Interviewer: A tyrosine sits amid the helices of this site, with a methionine and an arginine nearby. The target is an HTH MarR-type domain-containing protein from Thermoactinomyces, possibly just one domain of it.

Its sequence is: MTFDHENIITNIQMKQYAITRRIGQHITTALSEIGLTRAQFHILNYIGSSDRCRATDIANMMEVKPSAVTLMIDRLEAHQWVRRSQDAFDRRVVVIELTEEGKNILSKAKKISEEVVKHYLSNLSQDDLIRLLEIYEKLERIVNDEKRAE

The starting 79-residue minibinder is: SFKKKIKEFLKEQLKDLKKFIKKIKKNFGDDGSDLVKKLKKLIKFLKKLIKNIPSVTNKQVSTAITFLNKFYQIILFFS

The two are predicted to dock like this:
């Protein structure tokens, strides 16, 4: 790998990180318009993708003490987006589930997130979008080929 | 120059990390102290790279980005 090639790779890494951060900031602002924080969006999404989600699972994901998570869950419950229920296999264990209203707000938040991403991509020409897709397809093949060789 | 781009990138991330540490301390106090310690170590690493920009390698920048990505999900919860 040449020196110029290495510098290009490093610059790509810096751009990917900075762009991801800036798009994330826009998503945060857009979610606030529906009364949802970025943290609440991520917690609701985690609960919705988990089979048996507990407060300790969320605390571990966030790397904070369970007491901080309990307060956040109380706020989500007060919005009627989540409910606490007994685990089907151990009735002493409390699981956290999305309510129907929680599923609805999560779906709305996902659409908002998608529209922000579409906004930025729509500023690219069709030719640039096609080229970007070709590059990502090449990278995907490389990643998948290395996975198969393991 | 490319070294100038690296410096500007690292300085921007340093500003963001300092803001997040303030939010963590305000919102969680002692419950967030372990996370604050980890973020301060990352800040110290970024400051060292900024101070020594002429000798900064691409591997060191990649390492910094790896640590930034590792904490990105956590940082989002305090945004």
């Amino acid at each position: 790998m040449t020196f110029d090639h290495e510098n290009i790779i490093t610059n790509i890494q810096m751009k990917q990180y900075a762009i991801t951060r800036r798009i994330g900031q826009h998503i945060t602002t857009a979610l606030s318009e529906i009364g949802l924080t970025r943290a609440q969006f991520h917690i609701l999404n985690y609960i919705g993708s988990s089979d048996r989600c507990r407060a300790t699972d969320i605390a571990n994901m966030m790397e904070v003490k369970p007491s901080a998570v309990t307060l956040m869950i109380d706020r989500l419950e007060a919005h009627q987006w989540v409910r606490r229920s007994q685990d089907a296999f151990d009735r002493r264990v409390v699981v956290i589930e999305l309510t129907e209203e929680g599923k609805n707000i999560l779906s709305k938040a996902k659409k908002i997130s998608e529209e922000v991403v579409k906004h930025y991509l729509s500023n690219l020409s069709q030719d640039d979008l096609i080229r970007l897709l070709e590059i990502y397809e090449k990278l995907e093949r490389i990643v998948n080929d290395e996975k198969r060789a393991e | 120059s490319f070294k100038k781009k690296i410096k500007e990138f690292l300085k921007e991330q340093l500003k963001d990390l300092k803001k997040f540490i303030k939010k963590i301390k305000k919102n969680f106090g002692d419950d967030g102290s372990d996370l604050v310690k980890k973020l301060k170590k990352l800040i110290k690493f970024l400051k060292k790279l900024i101070k020594n920009i002429p000798s900064v390698t691409n591997k060191q920048v990649s390492t910094a980005i790896t640590f930034l990505n590792k904490f990105y999900q956590i940082i989002l919860f305090f945004s």

What are the answers based on?

Designer: Every structure is computed, and each substitution's effect is inferred from the modelled interface rather than measured. Each round is compared with the template, meaning the best design so far.

Interviewer: The first round changes binder Phe2 to Ile and Phe77 to His. Phe2 lies against target Asn7, Thr10, Asn11 and Met14, and Phe77 against target Ala39 and Met62. Is the pair deleterious to binding?

Designer: No, it is predicted to be neutral, so the template stays. Ile2 reaches only target Asn7, while His77 meets target His42 and Met62. Either both substitutions are tolerated or their effects cancel.

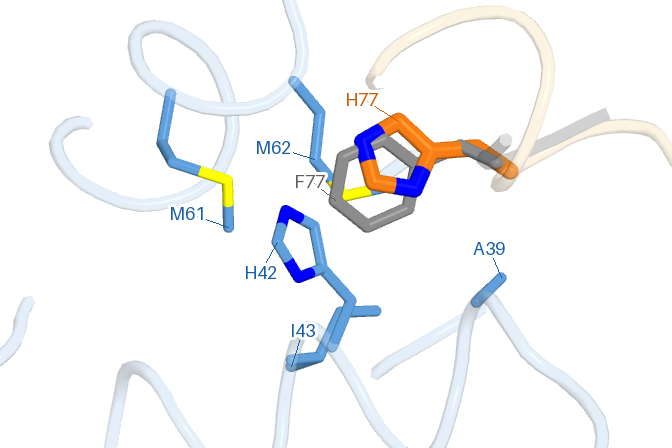
Phe77 to His near target Ala39, His42 and Met62, with the old side chain gray, the new one orange and target residues blue. In every panel, a dashed line is a polar contact in that particular model; the text counts only contacts that most of the models share.

Interviewer: Binder Asp16, in helix 1, forms a salt bridge with target Arg21. What happens with Asp16 to Asn?

Designer: Predicted binding stays put. Asn16 still rests against the arginine without the charge pairing, which suggests this salt bridge contributes little.

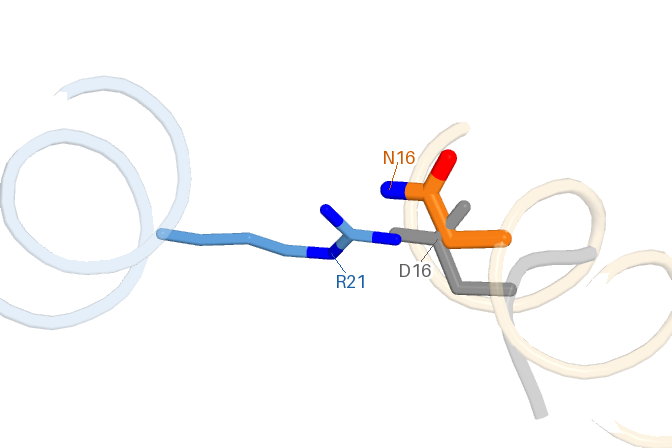
Asp16 to Asn beside target Arg21.

Interviewer: In binder helix 3, Asn69 touches target Tyr17, and Leu76 touches target Arg38 and His42. Good or bad: Asn69 to Trp with Leu76 to Gln?

Designer: Good, by prediction, and both enter the template. Trp69 spreads over target Gln16, Tyr17 and Thr20. Gln76 keeps the leucine's neighbours and adds a hydrogen bond to target His42. Broader burial or a better polar match could explain the gain, but this round cannot separate them.

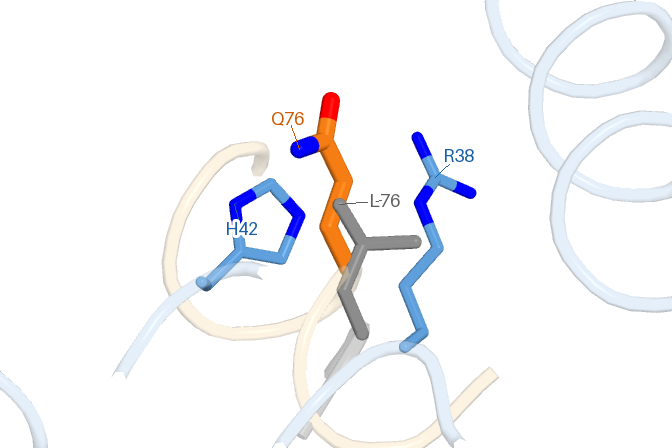
Leu76 to Gln with target Arg38 and His42.

Interviewer: Binder Ile75 only grazes target Tyr17 and Arg21. What is your verdict on Ile75 to Glu?

Designer: Favourable; modelled binding goes up, and Glu75 is carried forward. It forms a salt bridge with target Arg21, so a greasy side chain with little to do gives way to one that probably complements the local positive charge.

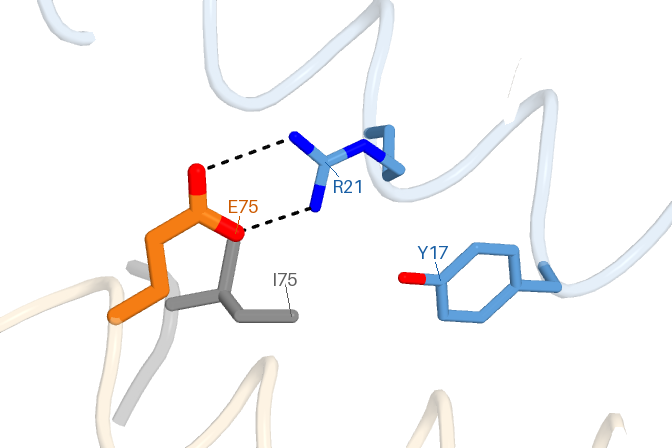
Ile75 to Glu near target Tyr17 and Arg21.

Interviewer: Binder Tyr72 lies along target Tyr17, Thr20 and Arg21 and hydrogen-bonds to target Arg38. Binder Phe77 nestles among target His42, Ile43, Met61 and Met62. After Tyr72 to Phe and Phe77 to Met, how does the binder compare with the template?

Designer: It is predicted to bind far worse, so neither is kept. Phe72 lacks the hydroxyl that bonded to target Arg38, and Met77 misses target Ile43. Binder Asp31 also loses its hold on target Lys65, Ser67 and Ala68. A flexible methionine may fill the hydrophobic patch less well than a ring, though either substitution could be responsible.

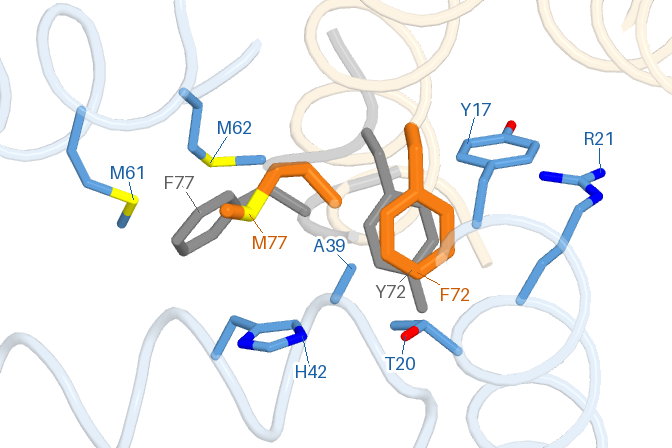
Tyr72 to Phe and Phe77 to Met among target Tyr17, Thr20, Arg21, His42, Met61 and Met62.

Interviewer: Binder Ile65 sits against target Gln13 and Met14. Is Ile65 to Val deleterious?

Designer: No, it comes out neutral in the prediction. The shorter valine keeps target Gln13 and lets go of Met14, perhaps harmlessly because other binder residues also cover that methionine.

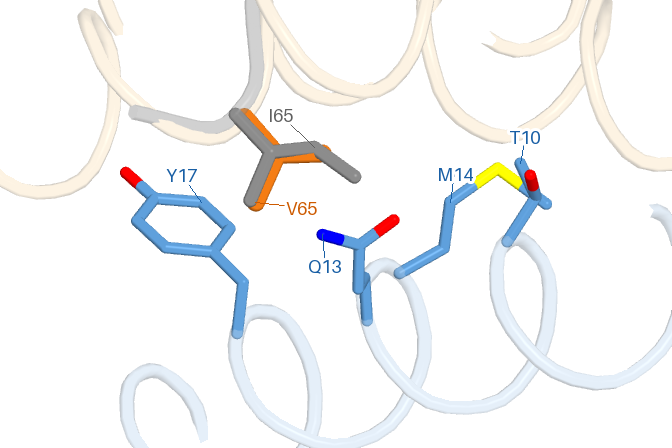
Ile65 to Val near target Gln13 and Met14.

Interviewer: Binder Ile74 contacts target Met62 and Glu63. What does Ile74 to Tyr do?

Designer: Predicted binding decreases, so isoleucine stays. Tyr74 hydrogen-bonds to target Glu63 but leaves Met62, and binder Phe77 slips off target Ile43. The bulkier ring seems to disturb nonpolar packing that is worth more than the new bond.

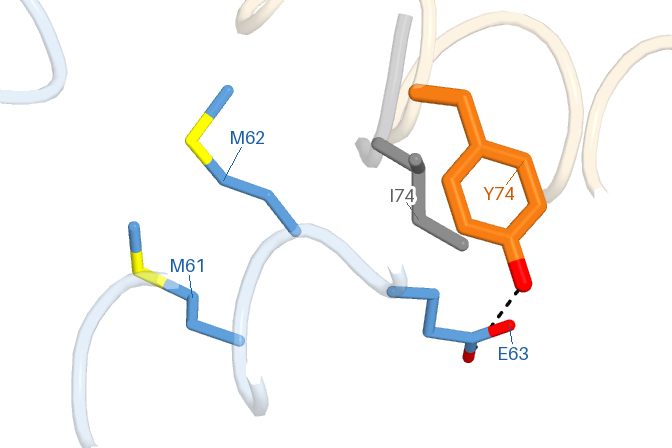
Ile74 to Tyr beside target Met61, Met62 and Glu63.

Interviewer: Binder Asp31, in helix 2, makes a backbone hydrogen bond with target Lys65, bonds to Ser67 and touches Ala68. Good or bad: Asp31 to Glu?

Designer: Neither, as modelled. Glu31 preserves those interactions and adds a hydrogen bond to the backbone of target Ala68. The extra length appears to fit without bringing any advantage.

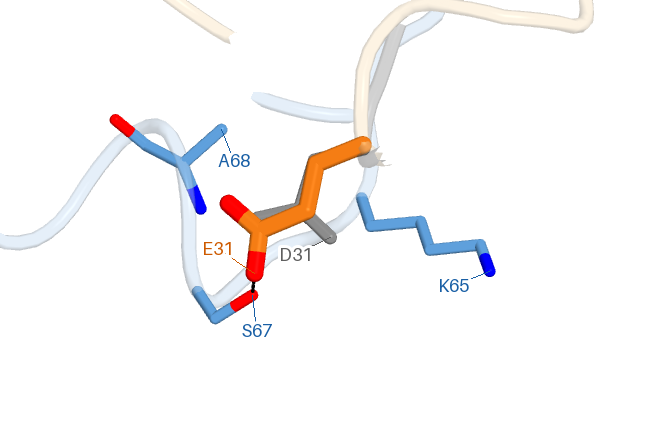
Asp31 to Glu with target Lys65, Ser67 and Ala68.

Interviewer: Binder Gln76 now hydrogen-bonds to target Arg38 and His42. How do you judge Gln76 to Asp?

Designer: Unfavourable; expected binding goes down, and glutamine remains. Yet Asp76 forms a salt bridge with target Arg38, still bonds to His42 and gains a backbone bond with Ala39. Those contacts don't explain the drop. One possibility is the cost of stripping water from a short, charged side chain.

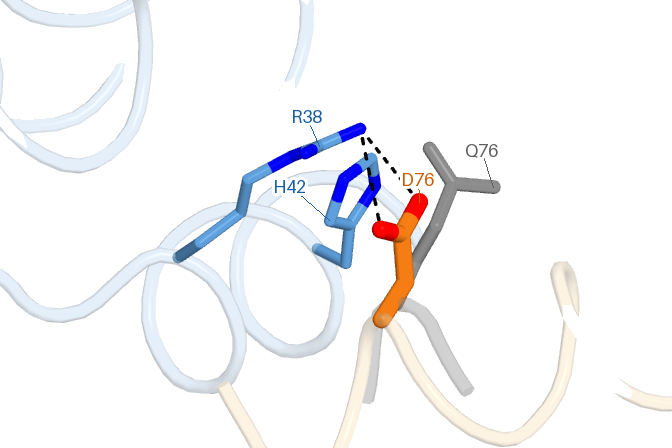
Gln76 to Asp with target Arg38 and His42.

Interviewer: Binder Gln13 leans on target Tyr17, and binder Asp31 still holds target Lys65, Ser67 and Ala68. How does Gln13 to Val with Asp31 to Gln compare with the template?

Designer: It is predicted to bind comparably. Both new residues keep the same partners. Position 31 may not need a charge, since its bond to target Lys65 runs through the backbone and an amide can also bond to serine.

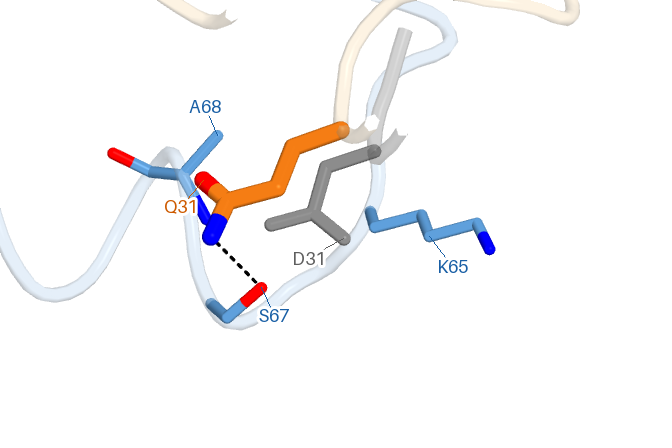
Asp31 to Gln near target Lys65, Ser67 and Ala68.

Interviewer: Binder Lys38 forms a salt bridge with target Glu63, and binder Ser62 hydrogen-bonds to target Gln13. Is Lys38 to Glu with Ser62 to Leu deleterious?

Designer: Yes, the pair is predicted to be deleterious and is dropped. Glu38 finds no lasting partner, and its charge now matches that of target Glu63. Leu62 touches target Thr10 and Gln13, but its side chain cannot hydrogen-bond. Either lost polar interaction could account for the decline.

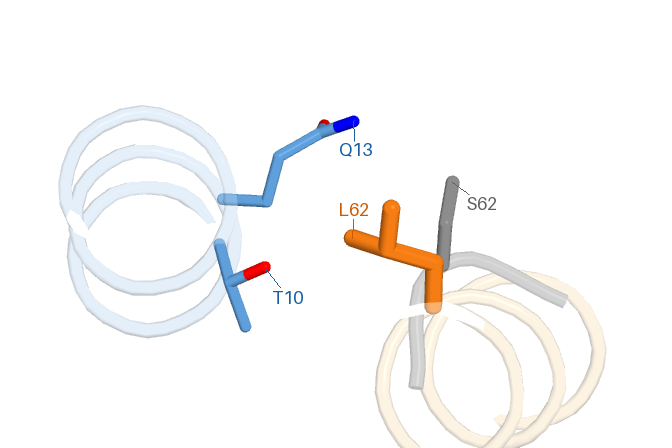
Ser62 to Leu beside target Thr10 and Gln13.

Interviewer: Binder Ser79, at the C-terminus, merely brushes target Thr37, Arg38 and Ala39. What happens with Ser79 to Asp?

Designer: Predicted binding increases, and Asp79 joins the template. It hydrogen-bonds to target Thr37 and the backbone of Ala39, plausibly anchoring the tail. Target Arg38 switches from binder Tyr72 and Gln76 to the backbones of binder Glu75 and Phe78. The gain comes even though binder Lys23 now lies near that arginine's like charge.

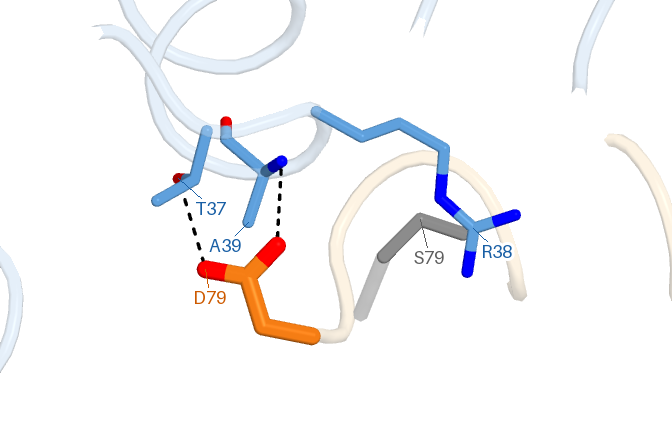
Ser79 to Asp with target Thr37, Arg38 and Ala39.

Interviewer: Binder Tyr72 still covers target Tyr17, Thr20 and Arg21. Good or bad: Tyr72 to Asp?

Designer: Neither good nor bad, in the prediction. Asp72 gives up target Thr20 but keeps Tyr17 and makes a salt bridge with Arg21, which may offset the missing ring. That hints that position 77 drove the earlier paired loss, although the template has since changed.

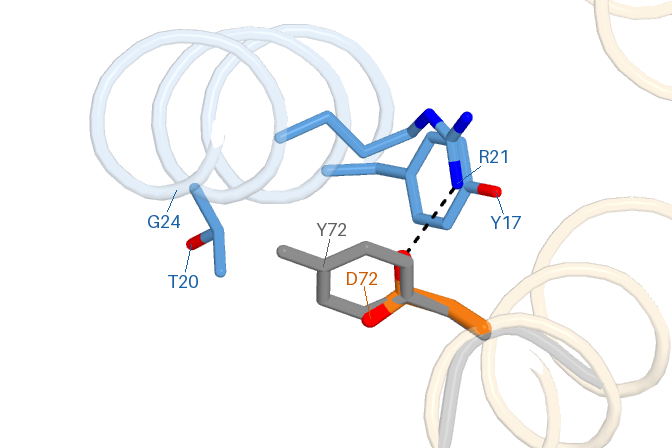
Tyr72 to Asp near target Tyr17, Thr20 and Arg21.

Interviewer: Binder Lys5 has only glancing contact with target Asn11 and Met14. What is the verdict on Lys5 to Arg?

Designer: Neutral; computed binding is flat. Arg5 just skims target Asn11, as suits a peripheral position where one long positive side chain can replace another.

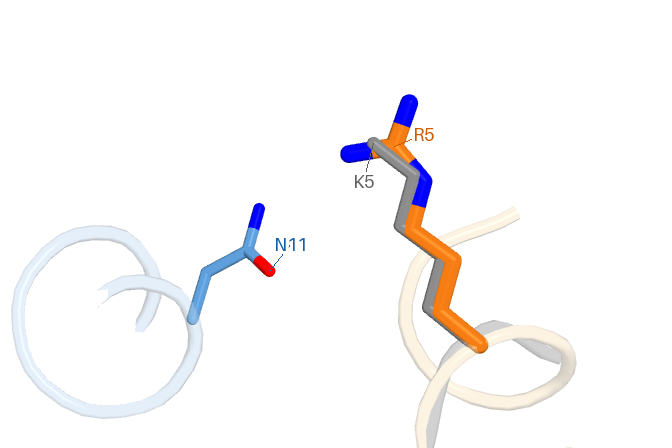
Lys5 to Arg near target Asn11.

Interviewer: Binder Leu68 rests on target Tyr17 and hydrogen-bonds to it through the backbone. How does Leu68 to Met compare?

Designer: Modelled binding is comparable. Met68 loses the hydrogen bond but still lies against the tyrosine, so similar nonpolar bulk seems sufficient.

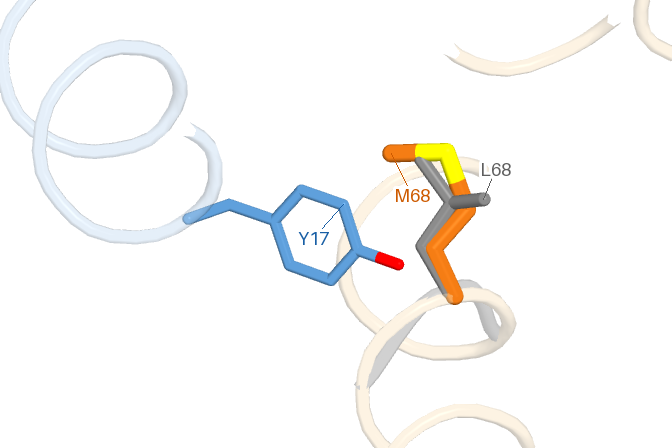
Leu68 to Met against target Tyr17.

Interviewer: Binder Trp69 spans target Gln16, Tyr17 and Thr20. Is Trp69 to Thr deleterious?

Designer: No, it is predicted to be neutral, although Thr69 hardly reaches even target Tyr17. The large ring looks dispensable in this template. That points tentatively to binder Gln76 as the more useful half of the pair that brought it in.

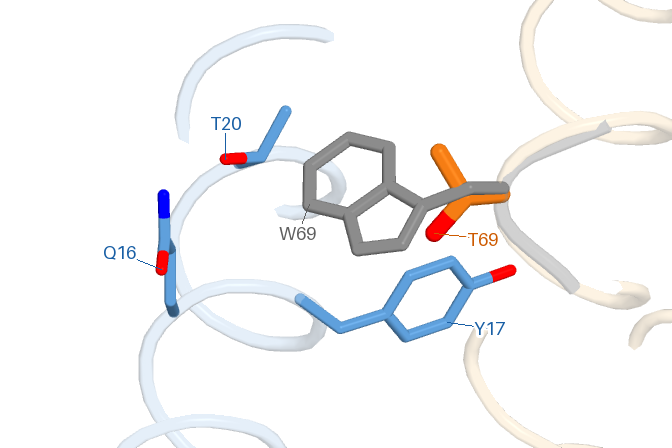
Trp69 to Thr near target Gln16, Tyr17 and Thr20.

Interviewer: Binder Phe2 still contacts target Asn7, Thr10, Asn11 and Met14. Binder Glu75 pairs with target Arg21 and bonds to Arg38 through its backbone. What follows from Phe2 to Lys with Glu75 to Gln?

Designer: Predicted binding decreases, so both are discarded. Lys2 retains only target Asn7. Gln75 makes a hydrogen bond to target Arg21 in place of the salt bridge, and binder Asp79 loses target Thr37. Ile2 shed the same contacts in a neutral round, so I suspect the missing charge at 75, though it isn't isolated here.

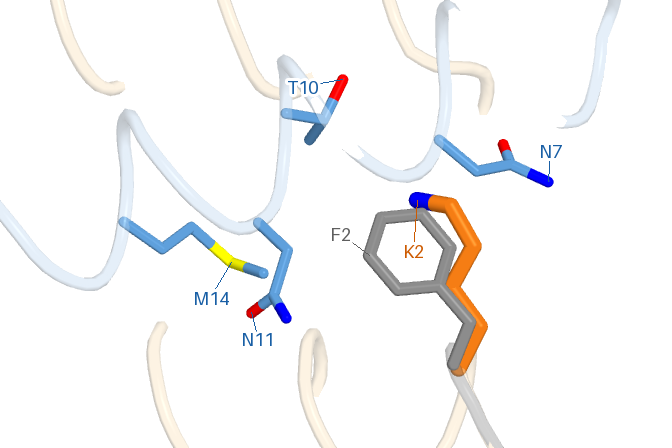
Phe2 to Lys near target Asn7, Thr10, Asn11 and Met14.

Interviewer: With binder Glu75 holding target Arg21 and Arg38 in the template, is Glu75 to Ile alone good or bad?

Designer: Bad, and the predicted loss is large. Ile75 scarcely meets target Arg21, the backbone bond to Arg38 disappears, and binder Phe77 loses target Ile43. This reversal supports the inference that an acid here helps seat the end of helix 3.

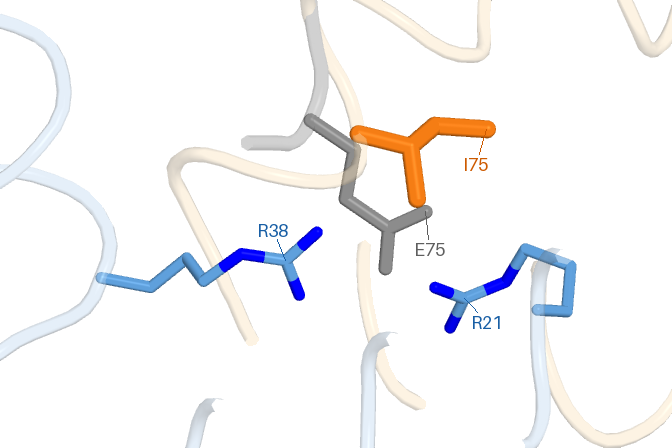
Glu75 to Ile near target Arg21 and Arg38.

Interviewer: Which design is best overall?

Designer: The template carrying Asn69 to Trp, Ile75 to Glu, Leu76 to Gln and Ser79 to Asp. It is predicted to bind far better than the start, with a confidently modelled interface.

Its sequence is: SFKKKIKEFLKEQLKDLKKFIKKIKKNFGDDGSDLVKKLKKLIKFLKKLIKNIPSVTNKQVSTAITFLWKFYQIEQFFD

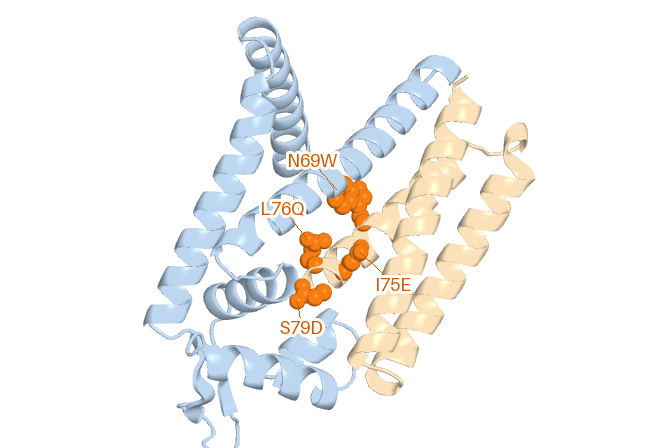
The final complex, with the target pale blue, the binder pale orange and the side chains that differ from the start as orange spheres.

Interviewer: What does this target want from a binder?

Designer: The predictions favor acids at binder position 75, facing target Arg21, and at 79, beside target Thr37 and Ala39. They prefer glutamine to aspartate at 76, against target His42, and isoleucine to tyrosine at 74, beside target Met62. More tentatively, they favor a ring at 77 and keeping binder Lys38 and Ser62 with their polar partners.

Nonpolar binder residues cover target Met14 and Tyr17, though 65 and 68 accept conservative substitutions. Binder positions 5, 16, 31, 69 and 72 also tolerate the replacements tried. The predictions argue against a hydrophobic residue at 75, and against trusting a new hydrogen bond or salt bridge on sight, since those at 74 and 76 come with weaker modelled binding.